Side-chain preferences of a minibinder against the acetolactate synthase small subunit

The target is the small subunit of acetolactate synthase from Bacteroidota, the regulatory component of an enzyme in branched-chain amino acid synthesis. The site spans several helices, a loop and the adjoining strands, and the binder is an 84-residue miniprotein. All structures and binding effects described here are computed, and none is measured.

Target sequence: MENQNGYSTDVKLFIISVLTENKSGLLNAITIIFTRRKINIESINVSESEVSGVSRYTIVVKITREKAEKLVKQIRKLIEVLGAFLYEEEDTHFQELALYKVPLEPFLNDSNNRIEKLIRDNFARILVIEREYIIIEKTGRKSETTKLFEELKQFGVSEFVRSGRISISKSKRRTETFLKELEELSASSMRKN

Starting binder: MDQKTLYLFKRDLRMWMKNDGVEGLPYVDDDDPNEAMFMLRRGDQILRLIVPYEDIEAYMEANPGGGNLAAIKETAEANITILN

Predicted structure:
Amino acid sequence: MENQNGYSTDVKLFIISVLTENKSGLLNAITIIFTRRKINIESINVSESEVSGVSRYTIVVKITREKAEKLVKQIRKLIEVLGAFLYEEEDTHFQELALYKVPLEPFLNDSNNRIEKLIRDNFARILVIEREYIIIEKTGRKSETTKLFEELKQFGVSEFVRSGRISISKSKRRTETFLKELEELSASSMRKN
Amino acid sequence: MDQKTLYLFKRDLRMWMKNDGVEGLPYVDDDDPNEAMFMLRRGDQILRLIVPYEDIEAYMEANPGGGNLAAIKETAEANITILN
């Protein structure tokens, strides 16, 4: 467990939430900030936010708080970045989605219902049944989706894909409030001009 | 630096960039905690724009809400270094 011991008091998982305009090349500009500092991105997800024209990046890193704060400040300097926020895992709710492709034959020939039991016990579900395979879906923490993958290996799982983390802050809607304030400042500026 | 203040300054920079035919270049900042740096192209020129945060704050205090093209152009031109 050196990697658990590698989670010393100085290194932990941080979530960086970035709000951006939709611009070509912005992902590259953001990721270069990490690459130049030799910081590995554990997970990155990009999706449309609740505000039209605004994208949300959710970036997970395992670093010191000092490095995380510096990264956030650098990201905020990018022209197309509207704002960036730093959270610890304990300040967020988070999930990933995973899909597992399993051959149909083991599922049909499962006289002891072991696959069906795994699905139930892991709060997973069958997404689709096809002629040659089934697709199993699970949401959860990375450790939970990984555990199901390891258990499905005995049944010949042929593909395992995961979405990457999505997260939402436990705090009182700071991101939404921030976006509303930016919209109000923009509208006020246009009226003055 | 307050993120809202920085946002408004960057928006004014984009207004100046559009007006003067300036485009942003992909670039990673110089890690200075007290300034913003932007790498830009104007025609054949490669520009480096460095603005201390205190100057950004002064600019926004003098131009509440932004939108003053002459003011942002003056600020940008005063802080540009032509690299080529």

At the start, the binder's first helix lies against target residues Arg76 to Ala84 and Phe178 to Ser189. A binder loop and the first strand extend the interface toward target Arg36, Arg37 and Lys77. The starting binder is the initial running best.

1. The first design carries F38Y in the binder's first strand, where Phe38 rests against target Ile79. With F38Y in place, the binder is predicted to outperform the running best, and the mutation is kept. Tyr38 retains the Ile79 contact and adds a hydrogen bond to the backbone of target Lys77. The gain probably comes from the hydroxyl, which finds a polar partner without sacrificing ring packing.

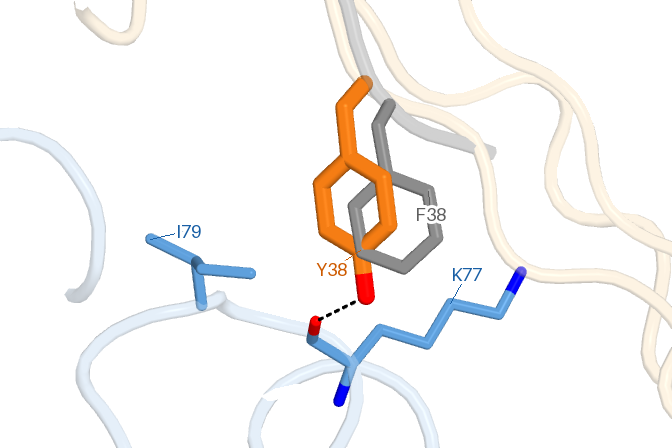
F38Y beside target Lys77 and Ile79, with the old side chain gray, the new one orange and target residues blue. Dashes in these pictures mark polar contacts in a single prediction; only those that persist from model to model count as bonds in the text.

2. D31H replaces binder Asp31, a loop residue that forms salt bridges with target Arg36 and Arg37. With this mutation, the binder is expected to hold the target less firmly, so Asp31 stays. His31 makes no stable target contact, and binder Asp29 loses a backbone hydrogen bond to Arg36, although binder Val28 gains contact with target Ile32. A largely neutral histidine presumably complements the arginines less well than a carboxylate.

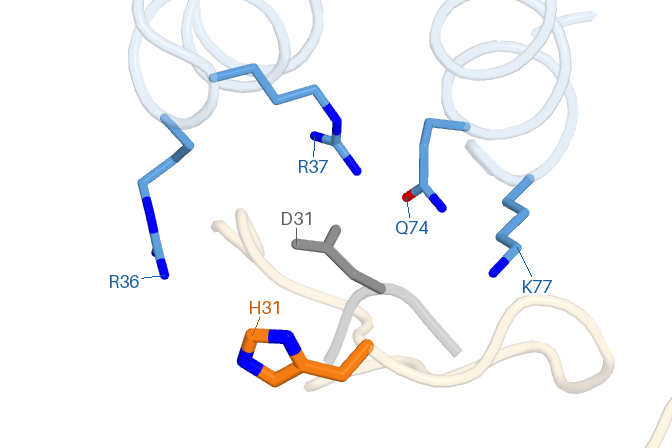
D31H with target Arg36, Arg37, Gln74 and Lys77.

3. K10Q/Y38F alters the first helix and returns position 38 to phenylalanine. Binder Lys10 hydrogen-bonds to the target backbone at Arg76, Leu78 and Val81, Tyr38 does so at Lys77, and both touch Ile79. The computed verdict is severely detrimental, and the pair is dropped. No reliable bound arrangement emerges, so the new contacts are unknown. Glutamine may be unable to replace an ammonium group among backbone carbonyls, but the tyrosine hydroxyl is also removed, and their shares of the loss cannot be separated.

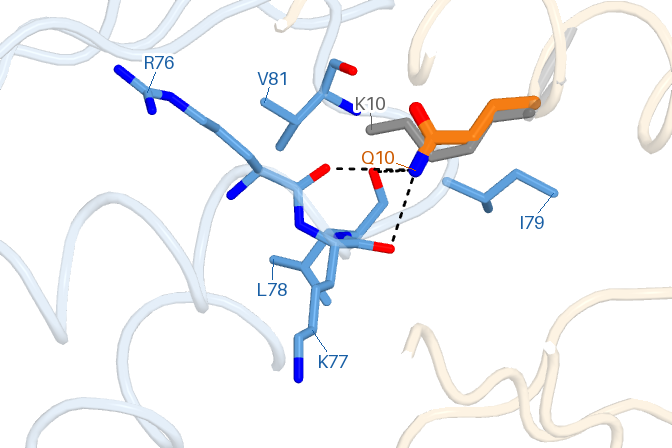
K10Q with target Arg76, Lys77, Leu78, Ile79 and Val81.

4. R11K/R14L changes two arginines in the binder's first helix. Arg11 hydrogen-bonds to target Ser186, while Arg14 pairs with target Glu21 and meets Ile79 through packing and a bond to its backbone. The design is predicted to match the running best and is not retained. Lys11 and Leu14 still touch Ser186 and Ile79, respectively, without the polar bonds, and binder Lys4 gains contact with target Leu182. Nonpolar packing may compensate for what is lost.

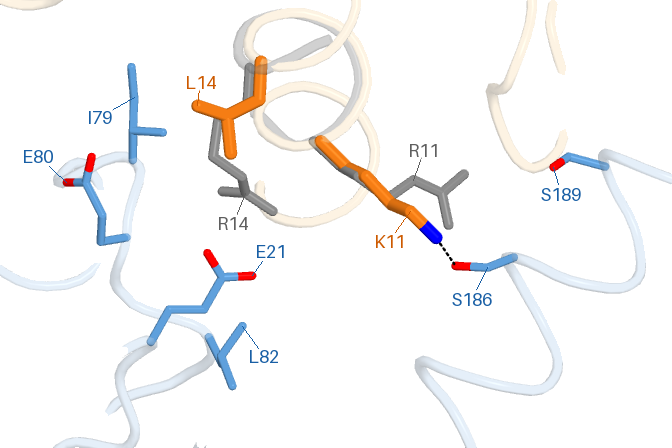
R11K/R14L with nearby target residues, including Glu21, Ile79 and Ser186.

5. K4I/D32N combines a first-helix mutation with one in the loop. Binder Lys4 lies against target Phe178, Glu181 and Leu185 and forms a salt bridge with Glu181, while the backbone of binder Asp32 bonds to target Lys77. The modelled binder holds the target about as firmly, and neither mutation is kept. Ile4 trades the salt bridge for added packing against target Leu182, plausibly an even exchange. Asn32 preserves the backbone bond.

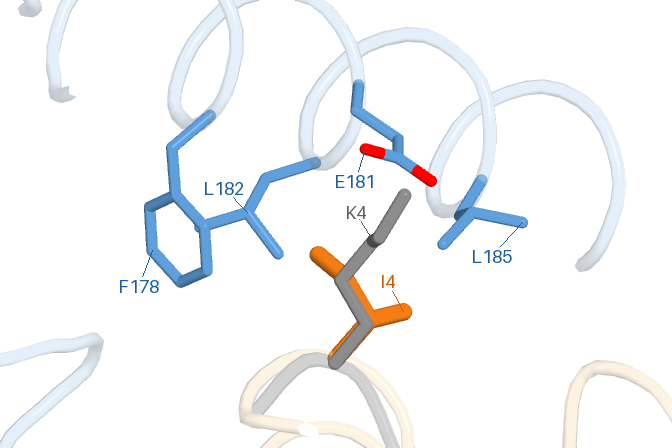
K4I with target Phe178, Glu181, Leu182 and Leu185.

6. D30N neutralizes binder Asp30, a loop residue salt-bridged to target Lys77. The predicted effect is inconsequential, and Asp30 remains. Asn30 only grazes Lys77, which suggests that the ion pair contributes little, as is common where water competes for both charges.

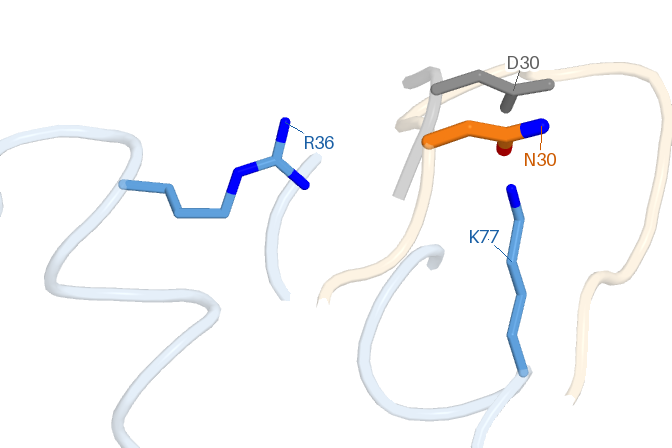
D30N with target Arg36 and Lys77.

7. Q3R falls near the start of the first helix, where binder Gln3 hydrogen-bonds to target Arg76 and the Ala84 backbone and lies against Arg76 and Phe178. With Q3R in place, the binder is predicted to underperform the running best, so Gln3 stays. Arg3 touches target Arg76 and Phe85 but loses the hydrogen bonds and brings its positive charge close to that of Arg76. Both the lost bonding and the repulsion probably contribute.

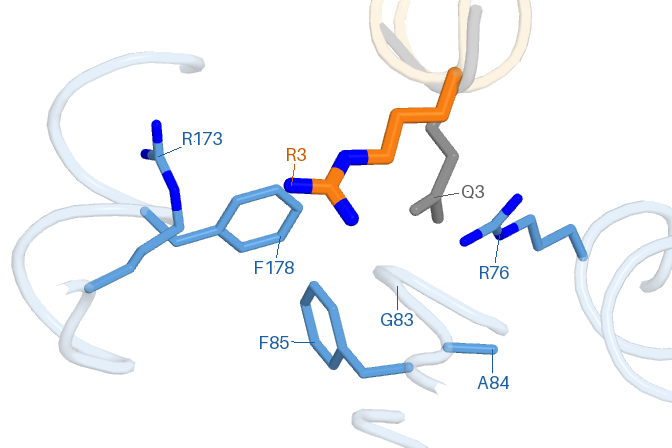
Q3R with nearby target residues, including Arg76, Ala84, Phe85 and Phe178.

8. R14K shortens binder Arg14, the first-helix residue that pairs with target Glu21, contacts Ile79 and bonds to its backbone. With R14K, the binder is expected to hold the target more firmly, and this design becomes the running best. Lys14 keeps the salt bridge and the packing but gives up the backbone bond. The contacts alone do not explain the gain, though the slimmer side chain may fit more easily.

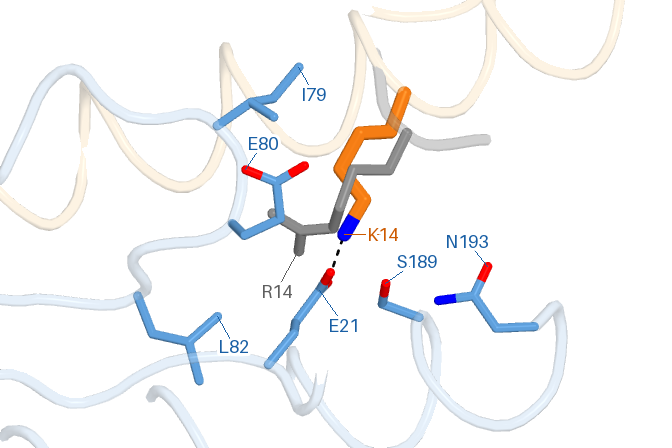
R14K with nearby target residues, including Glu21, Ile79 and Glu80.

9. G24L/M39D changes binder Gly24 in the loop and Met39 in the first strand, neither of which has a persistent target contact. The computed verdict is beneficial, and both mutations are carried forward. Leu24 now reaches target Ile79, whereas Asp39 still has no stable partner there. Binder Tyr27 settles against target Ala29, Ile32 and Ile33, while binder Val28 and Asp31 lose interactions with target Arg36, and binder Asp29 loses its salt bridge to target Lys77. The loop appears to shift toward nonpolar packing, but neither mutation can be credited alone.

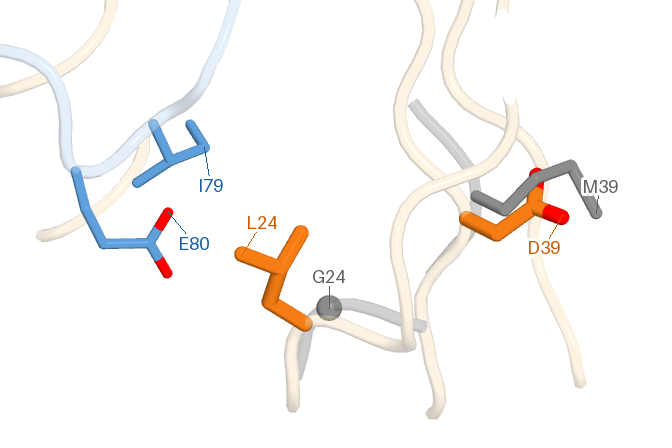
G24L/M39D with target Ile79 and Glu80.

10. K14H replaces binder Lys14, which pairs with target Glu21 and rests on Ile79 from the first helix. The design is predicted to fall short of the running best, so Lys14 stays. His14 loses the salt bridge and scarcely reaches Ile79. Since leucine is tolerated in design 4, charge is probably not the whole explanation: histidine seems to supply neither the ion pair nor good packing.

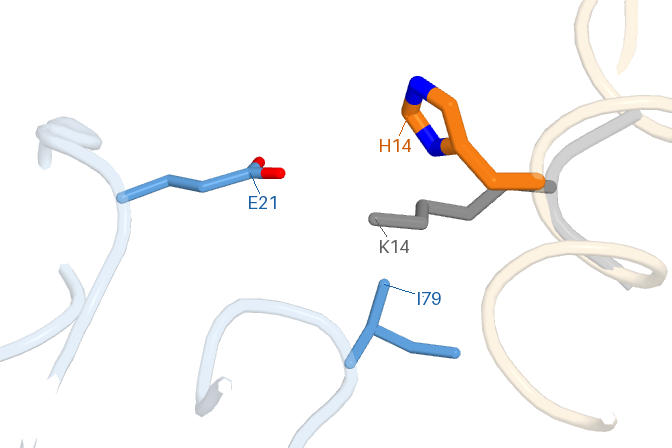
K14H with target Glu21 and Ile79.

11. K4I now appears alone, in a binder whose first-helix Lys4 contacts target Phe178, Leu182 and Leu185 and pairs with Glu181. The modelled binder holds the target about as firmly, and Lys4 is retained. Ile4 keeps only the Phe178 contact. Together with design 5, this suggests that the Glu181 salt bridge is dispensable.

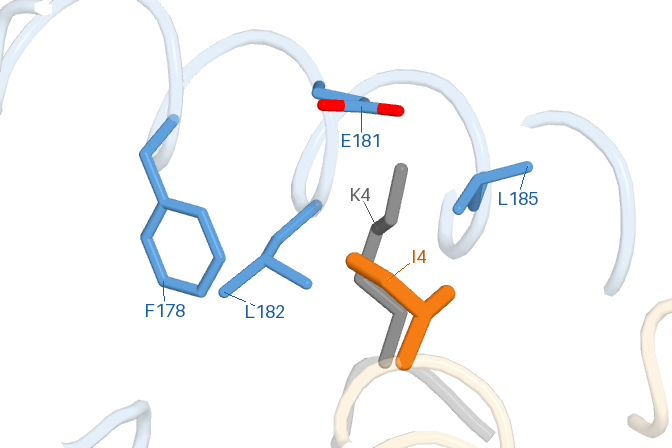
K4I beside target Phe178, Glu181, Leu182 and Leu185.

12. D32Q lengthens and neutralizes binder Asp32, the loop residue whose backbone bonds to target Lys77. The predicted effect is negligible, and the mutation is not kept. Gln32 makes the same bond, which likely explains the tolerance. Nearby, binder Tyr27 gains a hydrogen bond to target Gln74, and binder Asp30 exchanges its backbone bond to Lys77 for a salt bridge.

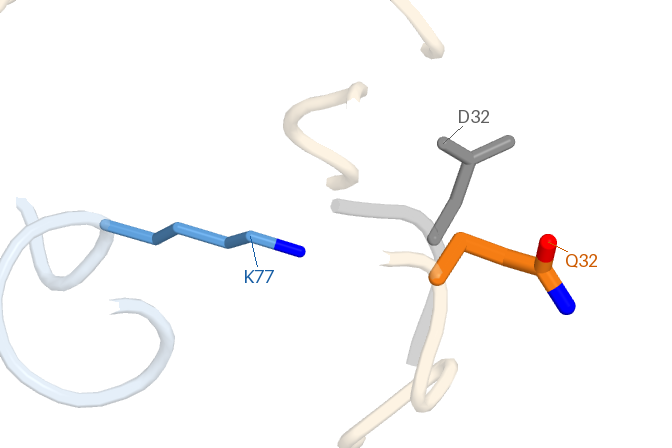
D32Q with target Lys77.

13. Y53W enlarges binder Tyr53 in the second helix, which only brushes target Lys73 and Lys77. With Y53W in place, the binder is predicted to match the running best, and Tyr53 stays. Trp53 does lie against Lys77, but this apparently peripheral contact may bury too little surface to matter.

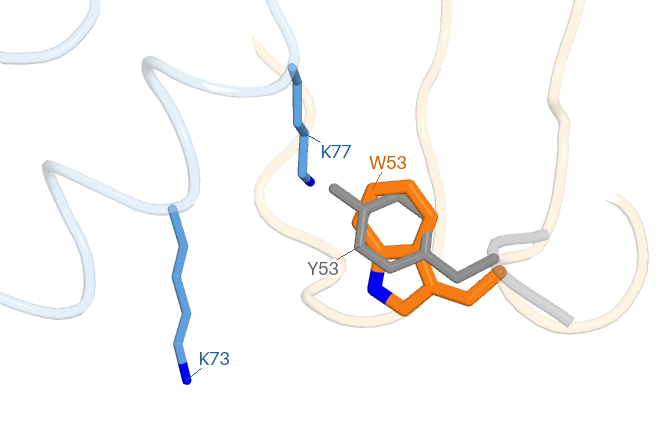
Y53W with target Lys73 and Lys77.

14. K4A/K10A truncates two lysines in the binder's first helix. Lys4 lies along the target helix around Glu181, while Lys10 bonds to the target backbone at Arg76, Leu78 and Val81 and contacts Leu78 and Ile79. The binder is expected to hold the target less firmly, and both lysines stay. Ala4 hardly reaches target Leu182 and Leu185, and Ala10 keeps only Ile79. Binder Leu24 also loses its Ile79 contact, and binder Tyr38 its bond to Lys77. Design 3 and the tolerance of K4I point toward Lys10 as the larger loss, although neither alanine is tested alone.

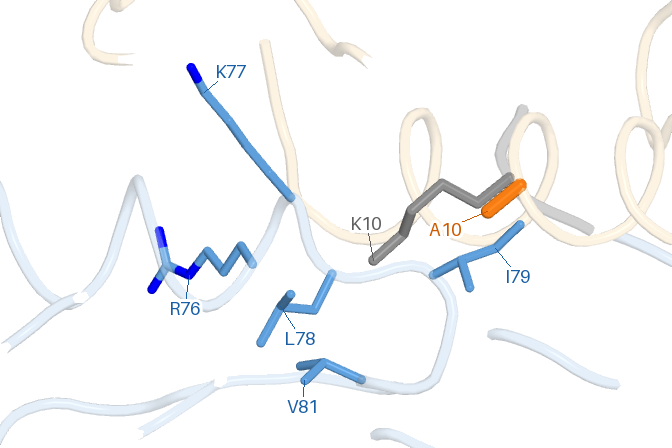
K10A with target Arg76, Lys77, Leu78, Ile79 and Val81.

15. R11V/D32R replaces binder Arg11, which bonds to target Ser186 from the first helix, and binder Asp32, whose loop backbone bonds to target Lys77. The computed verdict is inconsequential, and the pair is not retained. Val11 has no lasting target contact, while Arg32 keeps the backbone bond despite its reversed charge. Binder Tyr27 and Asp30 gain hydrogen bonds to target Gln74, the Asp30 backbone switches from target Lys77 to Arg37, and binder Asp31 loses its salt bridge with Arg37. These changes may roughly cancel.

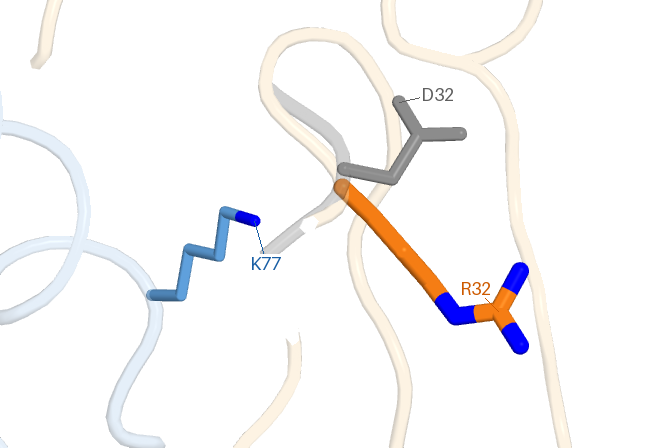
D32R with target Lys77.

The best binder overall is design 9, which carries F38Y/R14K/G24L/M39D relative to the start. It is predicted to bind far better than the starting binder, and its interface is modelled with confidence.

Final binder: MDQKTLYLFKRDLKMWMKNDGVELLPYVDDDDPNEAMYDLRRGDQILRLIVPYEDIEAYMEANPGGGNLAAIKETAEANITILN

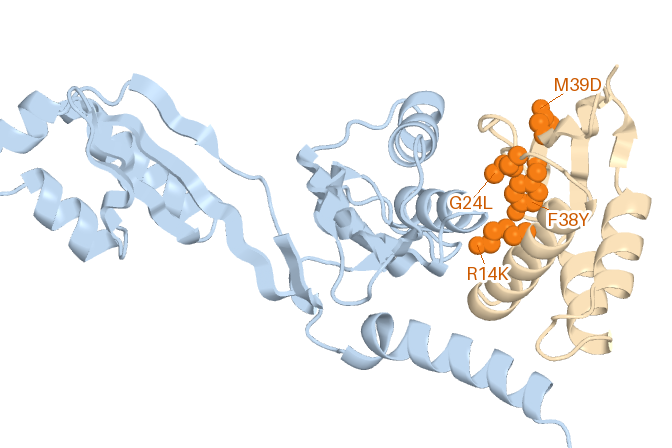
The final complex, with the target pale blue, the binder pale orange and the side chains that differ from the start shown as orange spheres.

The predictions favor a binder that hydrogen-bonds to the target backbone between Arg76 and Ala84 while surrounding target Ile79 with nonpolar surface. On the binder, this means a neutral amide at position 3, lysine at position 10 and a hydroxyl-bearing ring at position 38. Position 14 does best with lysine, which reaches both target Glu21 and Ile79. Leu24 and Asp39 are favored as a pair, with binder Tyr27 then lying against the nonpolar patch around target Ile32. At position 31, facing target Arg37, the acidic aspartate is preferred to histidine.

Binder positions 4, 11, 30, 32 and 53 accept at least some substitutions without predicted gain or loss, especially position 32, which contacts the target through its backbone. The predictions disfavor arginine at position 3 beside target Arg76, histidine at position 14 or 31, and both combinations that remove binder Lys10.